User: A phenylalanine sits exposed among the charged and polar side chains of a helical site on the crAss001_48 related protein from Limosilactobacillus oris. I have an antibody Fv design for this site.

The target sequence is MSAKETVNDFIQGVKAGKYEVVASTVDTFSGQPEFTFTVNVKKDLELLERLEDEFNDLSEKRERLDRFMSKNVFAGLSQEERYAMFRQHDGMTDYMVALNKRIELIKKRSIQQF

The starting Fv is VH: QVQLQESGPGLVKPSETLSLTCTVSGGSHFIGIYPWGWIRQPPGKGLEWIGSIYSDGITDYNPSLKSRVTISVDTSKNQFSLKMNSMTAADTAVYYCARLEYKRLGDSDDYSRNLFAYWGQGTLVTVSS VL: QSALTQPPSVSGAPGQRVAISCTGSSAKIGPDYDVHWYQQLPRTAPKLLIYGNNQRASGVPDRFSGSQSGTSASLVITGLQPEDEADYFCQSSGYDITDTVFGTGTKVTVL

A model of the two together, with the target as the first chain:
Amino acid sequence: MSAKETVNDFIQGVKAGKYEVVASTVDTFSGQPEFTFTVNVKKDLELLERLEDEFNDLSEKRERLDRFMSKNVFAGLSQEERYAMFRQHDGMTDYMVALNKRIELIKKRSIQQF
Amino acid sequence: QVQLQESGPGLVKPSETLSLTCTVSGGSHFIGIYPWGWIRQPPGKGLEWIGSIYSDGITDYNPSLKSRVTISVDTSKNQFSLKMNSMTAADTAVYYCARLEYKRLGDSDDYSRNLFAYWGQGTLVTVSS
Amino acid sequence: QSALTQPPSVSGAPGQRVAISCTGSSAKIGPDYDVHWYQQLPRTAPKLLIYGNNQRASGVPDRFSGSQSGTSASLVITGLQPEDEADYFCQSSGYDITDTVFGTGTKVTVL
């Protein structure tokens, strides 16, 4: 792809809302300006935002459960009730692990530079 | 795959403060999923739990060390840290960071807690007069 | 805050059985406490071996077993192999992490 075609793809992508510019730099060390634009692909940006919100919401709920599970009141519950809460905590932890991995993978693929 | 790596000075002068950092792999949110702990091992001796930090920043410390230990977390750097004041020769040890877990007892209706499932490689800290 | 007591060393020939005791006061080993075991190979970090008194961690061979009775816990290695030569540490654990205490460690030597 020619340099002209690459610039046009970038411009059309920004105009269509396909790319969101998140950084721009200029380097004049070589005696000519060299521009770099870092963009997120917008579809992935929207997905990433939803996943991060879901992770944070889940994290906050699990923290409240964890604090309750550390209290004397919890130790006094039946084994069946304690087990159910441990299972809930365990499932929330597995869910957070999966969300973290999905977020990591999307971040890795969504960053492009022109 | 979870990796933990301790970093910090290997030599500390008596009465000074030890500062260690544990870096946790796994992505931008991973350190906030689990509780983390510090354990030490004097040369040729057993293990001693120093303290732990939870996902909400709450800490617990070994009562015998509590007056001089601080543990903190920096989620933006995927790191948690140990500071220990007033070091003496008795504090010479390999220092480990580790991950705590709750773990189901086989297929039973019960769990165990406060186990250290994953450990860093350890870093030797020598306190030299 | 006394450490749990373990024998400093035990030894056996390949194929033999060795047992490692872990003893403490009733305040640290008993019905309200779990015992965990860690294997530490030479010049490496500890690795979780047994948790909750008798549950093997993932990938641990079934020749390793744990038990708890009274104020004592035990790790048993049957069919001793050369790669089992390591230090072994017990840990007592209750609901409150501030009750956490480790054992003094046992070196297993394969003859």

How do they meet?

Model: None of these binders has been made or assayed, so every structure and outcome here is a prediction. Numbering is sequential along each chain, and residues with no heavy-chain or light-chain label belong to the target.

That phenylalanine, Phe55, meets CDR-H1, as do Met96, Val97 and Asn100. CDR-H2 lies by Glu63 and Arg67, CDR-H3 spans Asp66, Tyr83, Phe86 and Asp90, and CDR-L3 reaches Phe74 and Ala75.

User: What does heavy-chain Gly32Lys do?

Model: Predicted affinity rises, and this mutant becomes the running best. The CDR-H1 glycine offers only a backbone hydrogen bond to Arg62. Lysine keeps it, lies against Phe55 and hydrogen-bonds to Asn56. Its long hydrocarbon stem and polar tip probably suit this pairing of ring and amide.

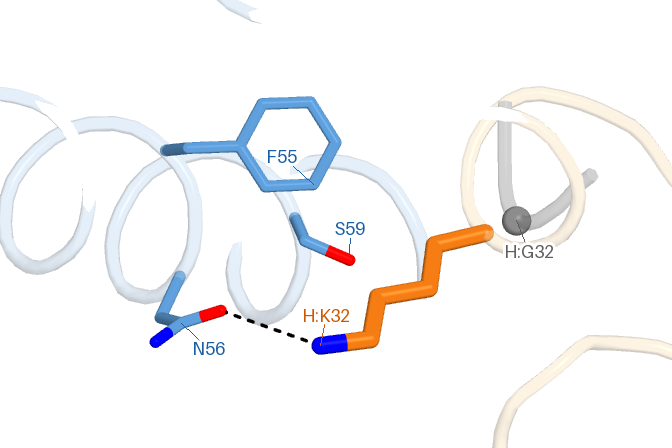
Heavy-chain Gly32Lys, with the old residue gray, the new one orange, and target Phe55, Asn56 and Ser59 blue. These views use one predicted model apiece and draw its polar contacts as dashes; the text goes by what most predictions agree on, which may be fewer bonds.

User: What about heavy-chain Ser55Arg, in CDR-H2?

Model: Predicted affinity is about the same, so serine stays. Arginine trades serine's hydrogen bond to Glu63 for one to Ser59 and rests against both residues, apparently an even exchange.

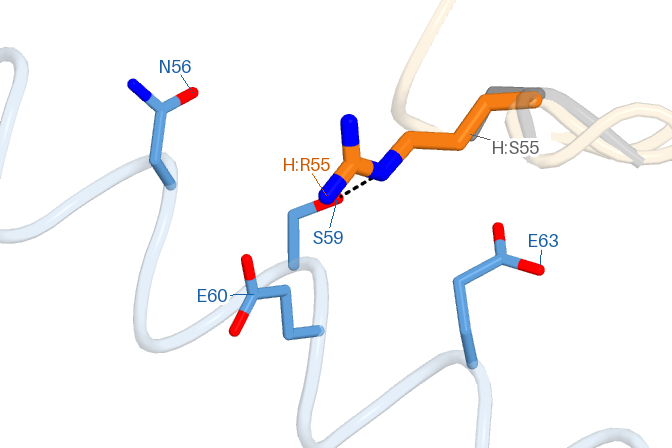
Heavy-chain Ser55Arg beside target Asn56, Ser59, Glu60 and Glu63.

User: How does heavy-chain His29Ser fare?

Model: The modelled interaction gets weaker. This CDR-H1 histidine fits against Phe55, Asn100 and Ile103, with a backbone hydrogen bond to Asn100. Serine retains only the Phe55 contact and is probably too small to span the patch.

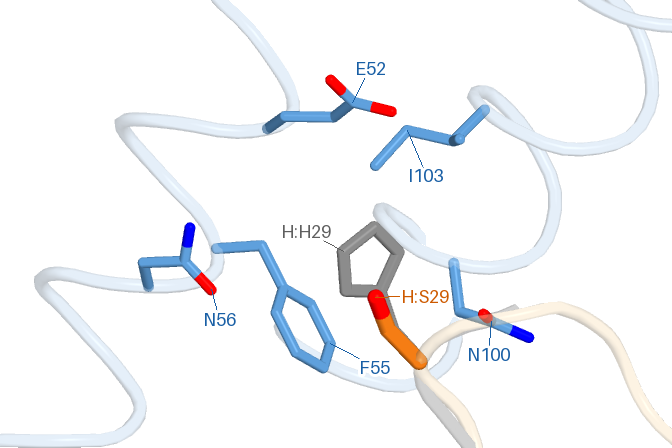
Heavy-chain His29Ser with target Phe55, Asn100 and Ile103.

User: And heavy-chain Gly27Asn, in the same loop?

Model: Predicted affinity falls sharply. Glycine only grazes Asn100 and Glu104. Asparagine gains a hydrogen bond to Asn100, but neighbouring heavy-chain Gly26 loses its backbone bond to that residue. A side chain here may disturb how the loop sits.

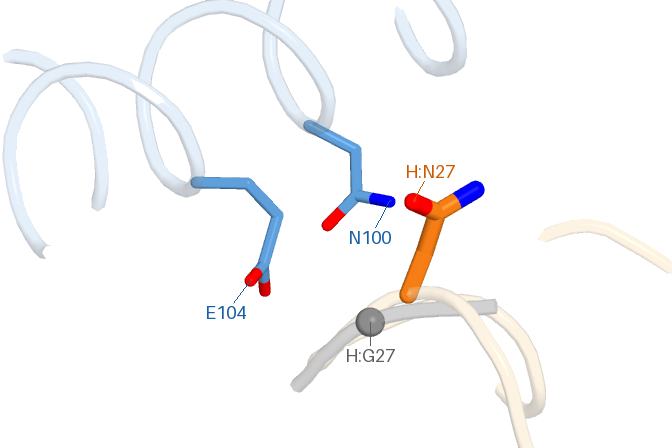
Heavy-chain Gly27Asn near target Asn100 and Glu104.

User: What happens with heavy-chain Gly27Asp?

Model: Predicted affinity is lower than for the running best. Aspartate presses against the similarly charged Glu104, and heavy-chain Gly26 again loses its bond to Asn100. Repulsion may contribute, but neutral asparagine does worse, so the likelier shared cause is losing glycine's small size or backbone freedom.

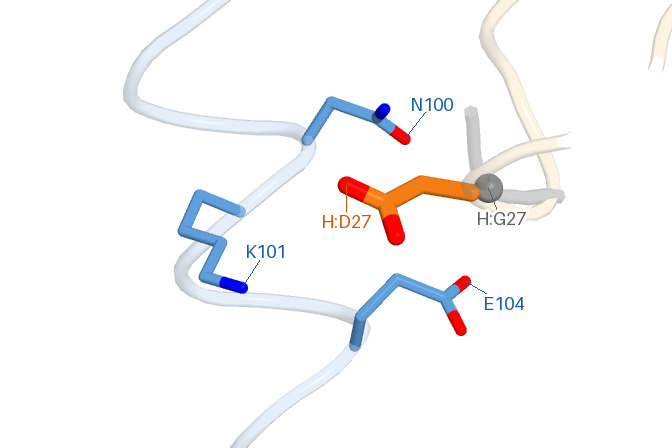
Heavy-chain Gly27Asp near target Asn100, Lys101 and Glu104.

User: What does heavy-chain His29Ile give?

Model: This mutant is expected to be a much weaker binder. It cannot be placed reliably on the target, so there are no new contacts to interpret. Together with the serine result, it suggests that neither a small polar group nor a branched hydrocarbon replaces histidine's flat, polar ring beside Phe55 and Ile103.

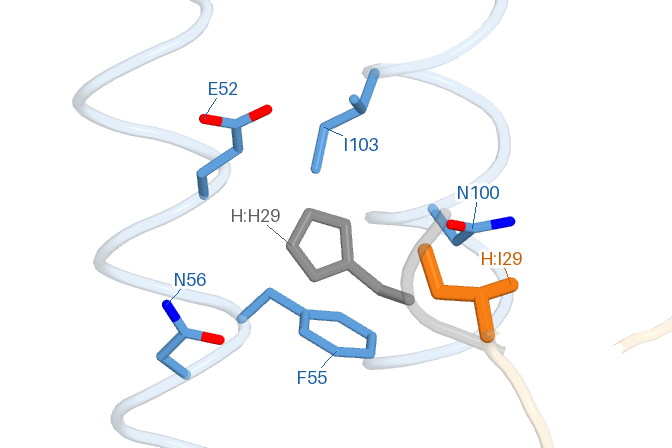
Heavy-chain His29Ile with target Glu52, Phe55, Asn100 and Ile103.

User: How about light-chain Tyr95Trp?

Model: The modelled interaction is about as strong as before, and tyrosine stays. Both CDR-L3 rings touch Phe74 and Ala75. The larger tryptophan also reaches Arg82 and Phe86, with no evident benefit.

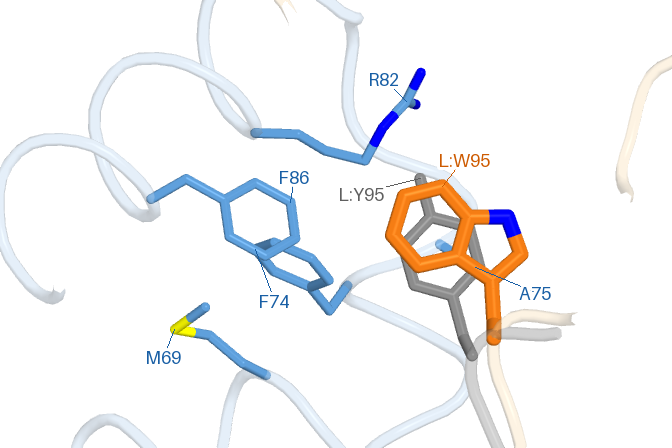
Light-chain Tyr95Trp among target Phe74, Ala75, Arg82 and Phe86.

User: And heavy-chain Gly26Leu?

Model: Predicted affinity hardly moves, so the edit is not kept. This CDR-H1 position bonds to Asn100 through its backbone, which leucine can also do. Elsewhere, light-chain Tyr95 gains contact with Phe86, while heavy-chain Lys32 loses its bond to Arg62 and heavy-chain Arg104 no longer rests on Tyr83.

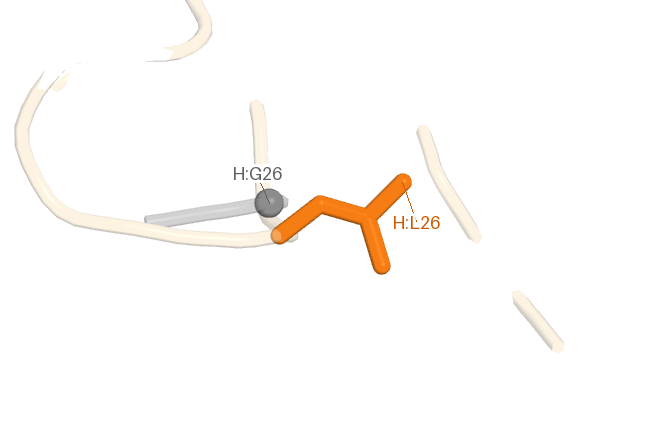
Heavy-chain Gly26Leu, with no target residue close enough to draw.

User: What is the effect of heavy-chain Tyr34Phe?

Model: Predicted affinity is essentially unchanged, and the running best stands. Without its hydroxyl, this CDR-H1 ring still leans on Thr93 and also meets Val97, so the hydroxyl seems dispensable.

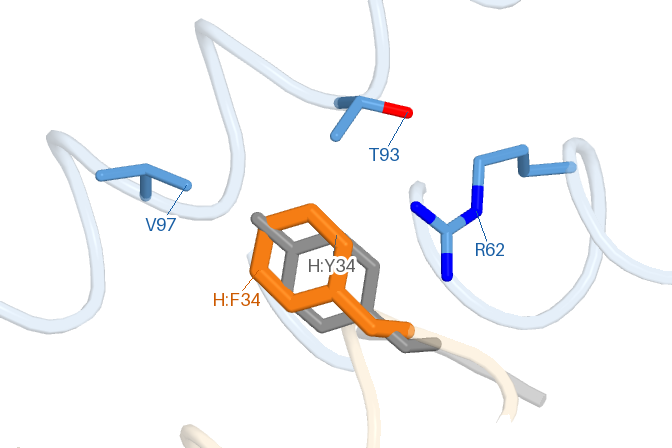
Heavy-chain Tyr34Phe beside target Arg62, Thr93 and Val97.

User: And its neighbour, with heavy-chain Ile33Gln?

Model: The modelled interaction gets far weaker. Isoleucine nestles against Phe55, Met96 and Val97 while its backbone bonds to Arg62. The glutamine mutant yields no trustworthy bound structure, but a polar amide would plausibly be a poor match for that hydrophobic patch.

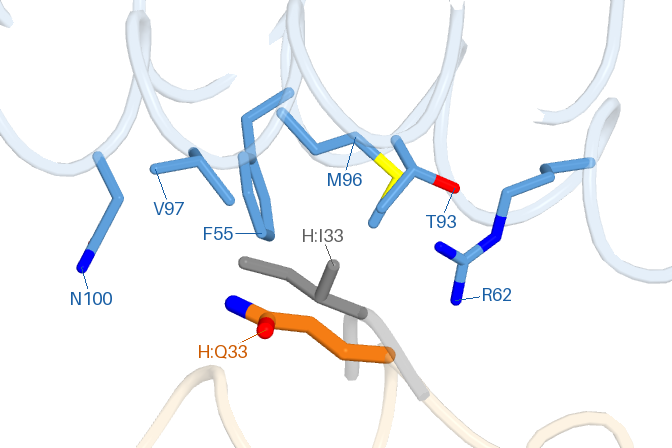
Heavy-chain Ile33Gln with target Phe55, Arg62, Met96 and Val97.

User: How does heavy-chain Ser55Tyr compare?

Model: It is expected to bind about as well as the running best, and is not carried forward. The hydrogen bond to Glu63 gives way to contact with Arg62. Serine, arginine and tyrosine all fare alike, suggesting a tolerant position.

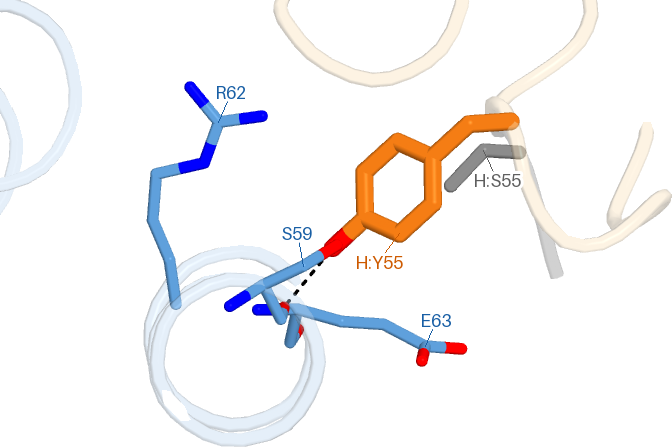
Heavy-chain Ser55Tyr near target Ser59, Arg62 and Glu63.

User: What about heavy-chain Ile58Leu?

Model: Predicted affinity holds level, so isoleucine stays. Either isomer lies along Arg67 from CDR-H2, and that contact seems indifferent to where the side chain branches.

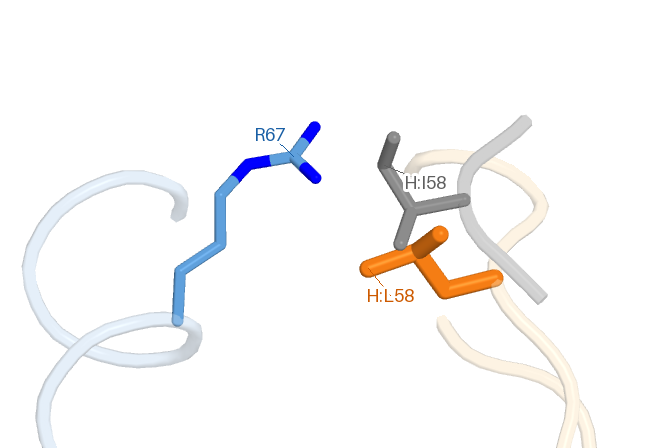
Heavy-chain Ile58Leu beside target Arg67.

User: What does heavy-chain Tyr102Arg do, in CDR-H3?

Model: Predicted affinity is much higher, and this mutant, which retains heavy-chain Lys32, becomes the running best. Tyrosine sits against Met69, Phe86 and His89. Arginine keeps the Met69 contact, forms a salt bridge with Asp66, and hydrogen-bonds to Ser70 and the Asp66 backbone. Its positive, donor-rich tip probably suits this acidic spot.

Nearby, heavy-chain Tyr54 gains a hydrogen bond to Asp66 and contact with Arg67, which may also help. The backbone bond of heavy-chain Lys32 shifts from Arg62 to Ser59.

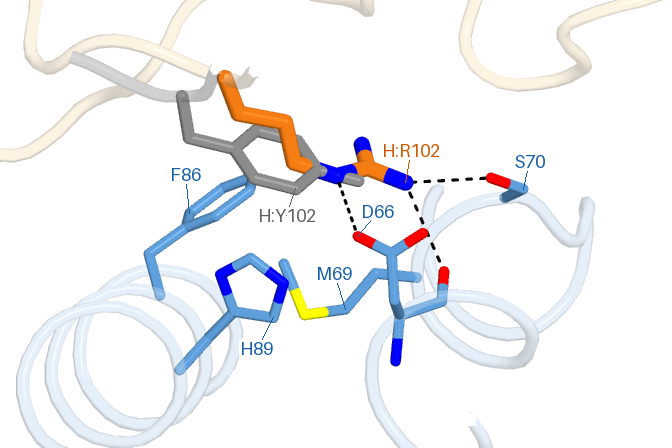
Heavy-chain Tyr102Arg among target Asp66, Met69, Ser70, Phe86 and His89.

User: How does heavy-chain Pro35Ser turn out?

Model: Predicted affinity falls. The CDR-H1 proline only brushes Arg62 and Asp66, and serine only Asp66, so direct contacts explain little. Despite some gains elsewhere, heavy-chain Tyr54 loses its Asp66 bond and Glu63 contact, and heavy-chain Lys32 its Ser59 bond. Proline's rigidity may help position these residues.

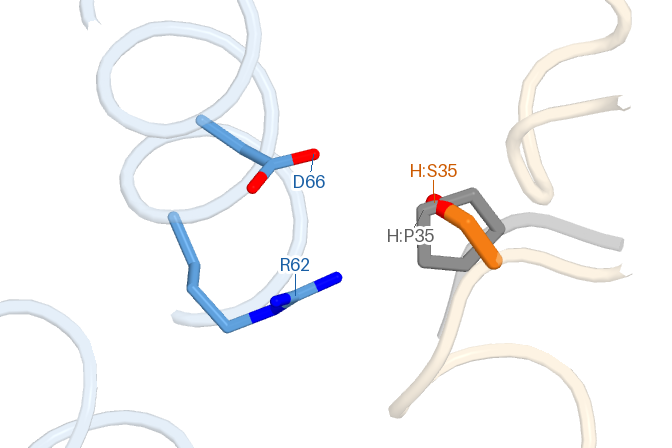
Heavy-chain Pro35Ser near target Arg62 and Asp66.

User: And heavy-chain Lys32Ile?

Model: This mutant is expected to be a far weaker binder. Isoleucine still touches Phe55, and its backbone bonds to Arg62 instead of Ser59, but it has no polar tip for Asn56. Heavy-chain Gly26 also loses its bond to Asn100, and heavy-chain Tyr54 its hold on Asp66. Covering Phe55 seems insufficient, though these indirect losses may share the blame.

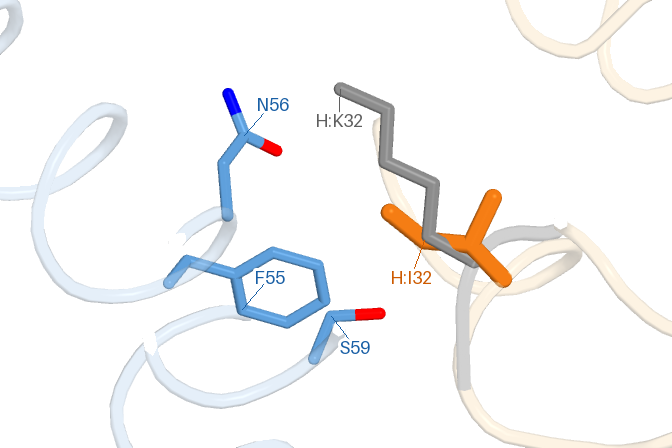
Heavy-chain Lys32Ile with target Phe55, Asn56 and Ser59.

User: What happens with heavy-chain Tyr54Asn?

Model: The modelled interaction gets weaker. This CDR-H2 tyrosine lies across Glu63, Asp66 and Arg67 and hydrogen-bonds to Asp66. Asparagine manages only a bond to Glu63, probably lacking the ring's reach and surface. Among other rearrangements, heavy-chain Lys32 loses its bond to Asn56, and heavy-chain His29 loses one to Glu52.

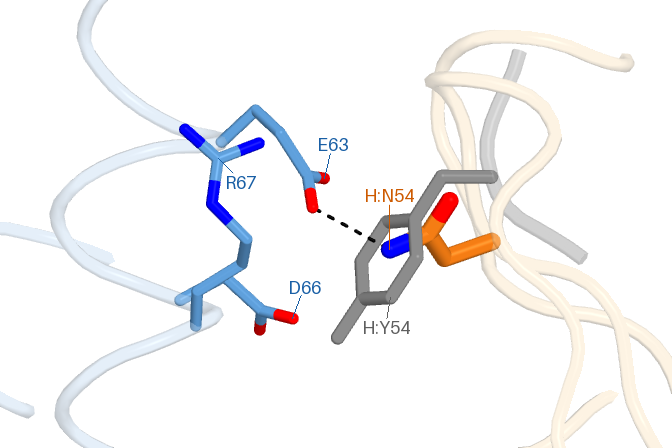
Heavy-chain Tyr54Asn beside target Glu63, Asp66 and Arg67.

User: Which design comes out best overall?

Model: Heavy-chain Gly32Lys/Tyr102Arg, with a confidently modelled interface and much higher predicted affinity than the starting Fv.

Its sequence is VH: QVQLQESGPGLVKPSETLSLTCTVSGGSHFIKIYPWGWIRQPPGKGLEWIGSIYSDGITDYNPSLKSRVTISVDTSKNQFSLKMNSMTAADTAVYYCARLERKRLGDSDDYSRNLFAYWGQGTLVTVSS VL: QSALTQPPSVSGAPGQRVAISCTGSSAKIGPDYDVHWYQQLPRTAPKLLIYGNNQRASGVPDRFSGSQSGTSASLVITGLQPEDEADYFCQSSGYDITDTVFGTGTKVTVL

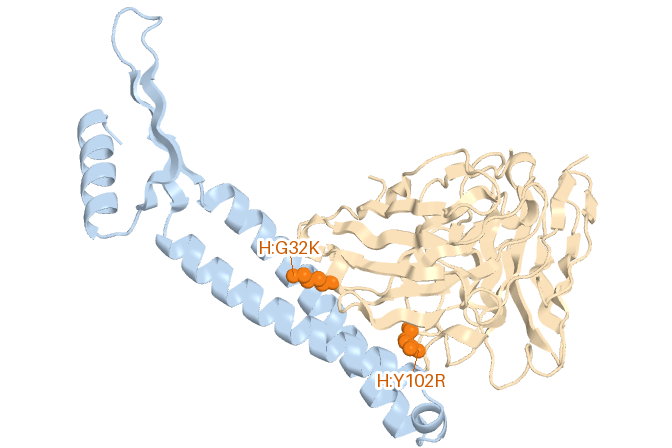
The whole final complex, with the target pale blue, the binder pale orange, and the heavy-chain Gly32Lys/Tyr102Arg side chains as orange spheres.

User: So what does this target want from a binder?

Model: Around Phe55, the predictions favor hydrophobic heavy-chain Ile33 against Met96 and Val97, the polar ring of heavy-chain His29 by Glu52 and Ile103, and a long hydrogen-bond donor, heavy-chain Lys32, reaching Asn56. Around Asp66, they favor the positive charge of heavy-chain Arg102 alongside the hydroxyl-bearing ring of heavy-chain Tyr54. Heavy-chain Tyr111 also covers Tyr83, Phe86 and Asp90, though no edit tests its importance.

They also favor keeping heavy-chain Gly27 and Pro35, which make little contact but probably shape CDR-H1. The substitutions at heavy-chain positions 26, 34, 55 and 58 and light-chain position 95 make little difference, even when they add contact.

On the heavy chain, the changes to avoid are adding a side chain at 27, replacing the ring at 29 with a small or branched residue, removing the polar tip at 32, making 33 polar, loosening 35 and shortening 54.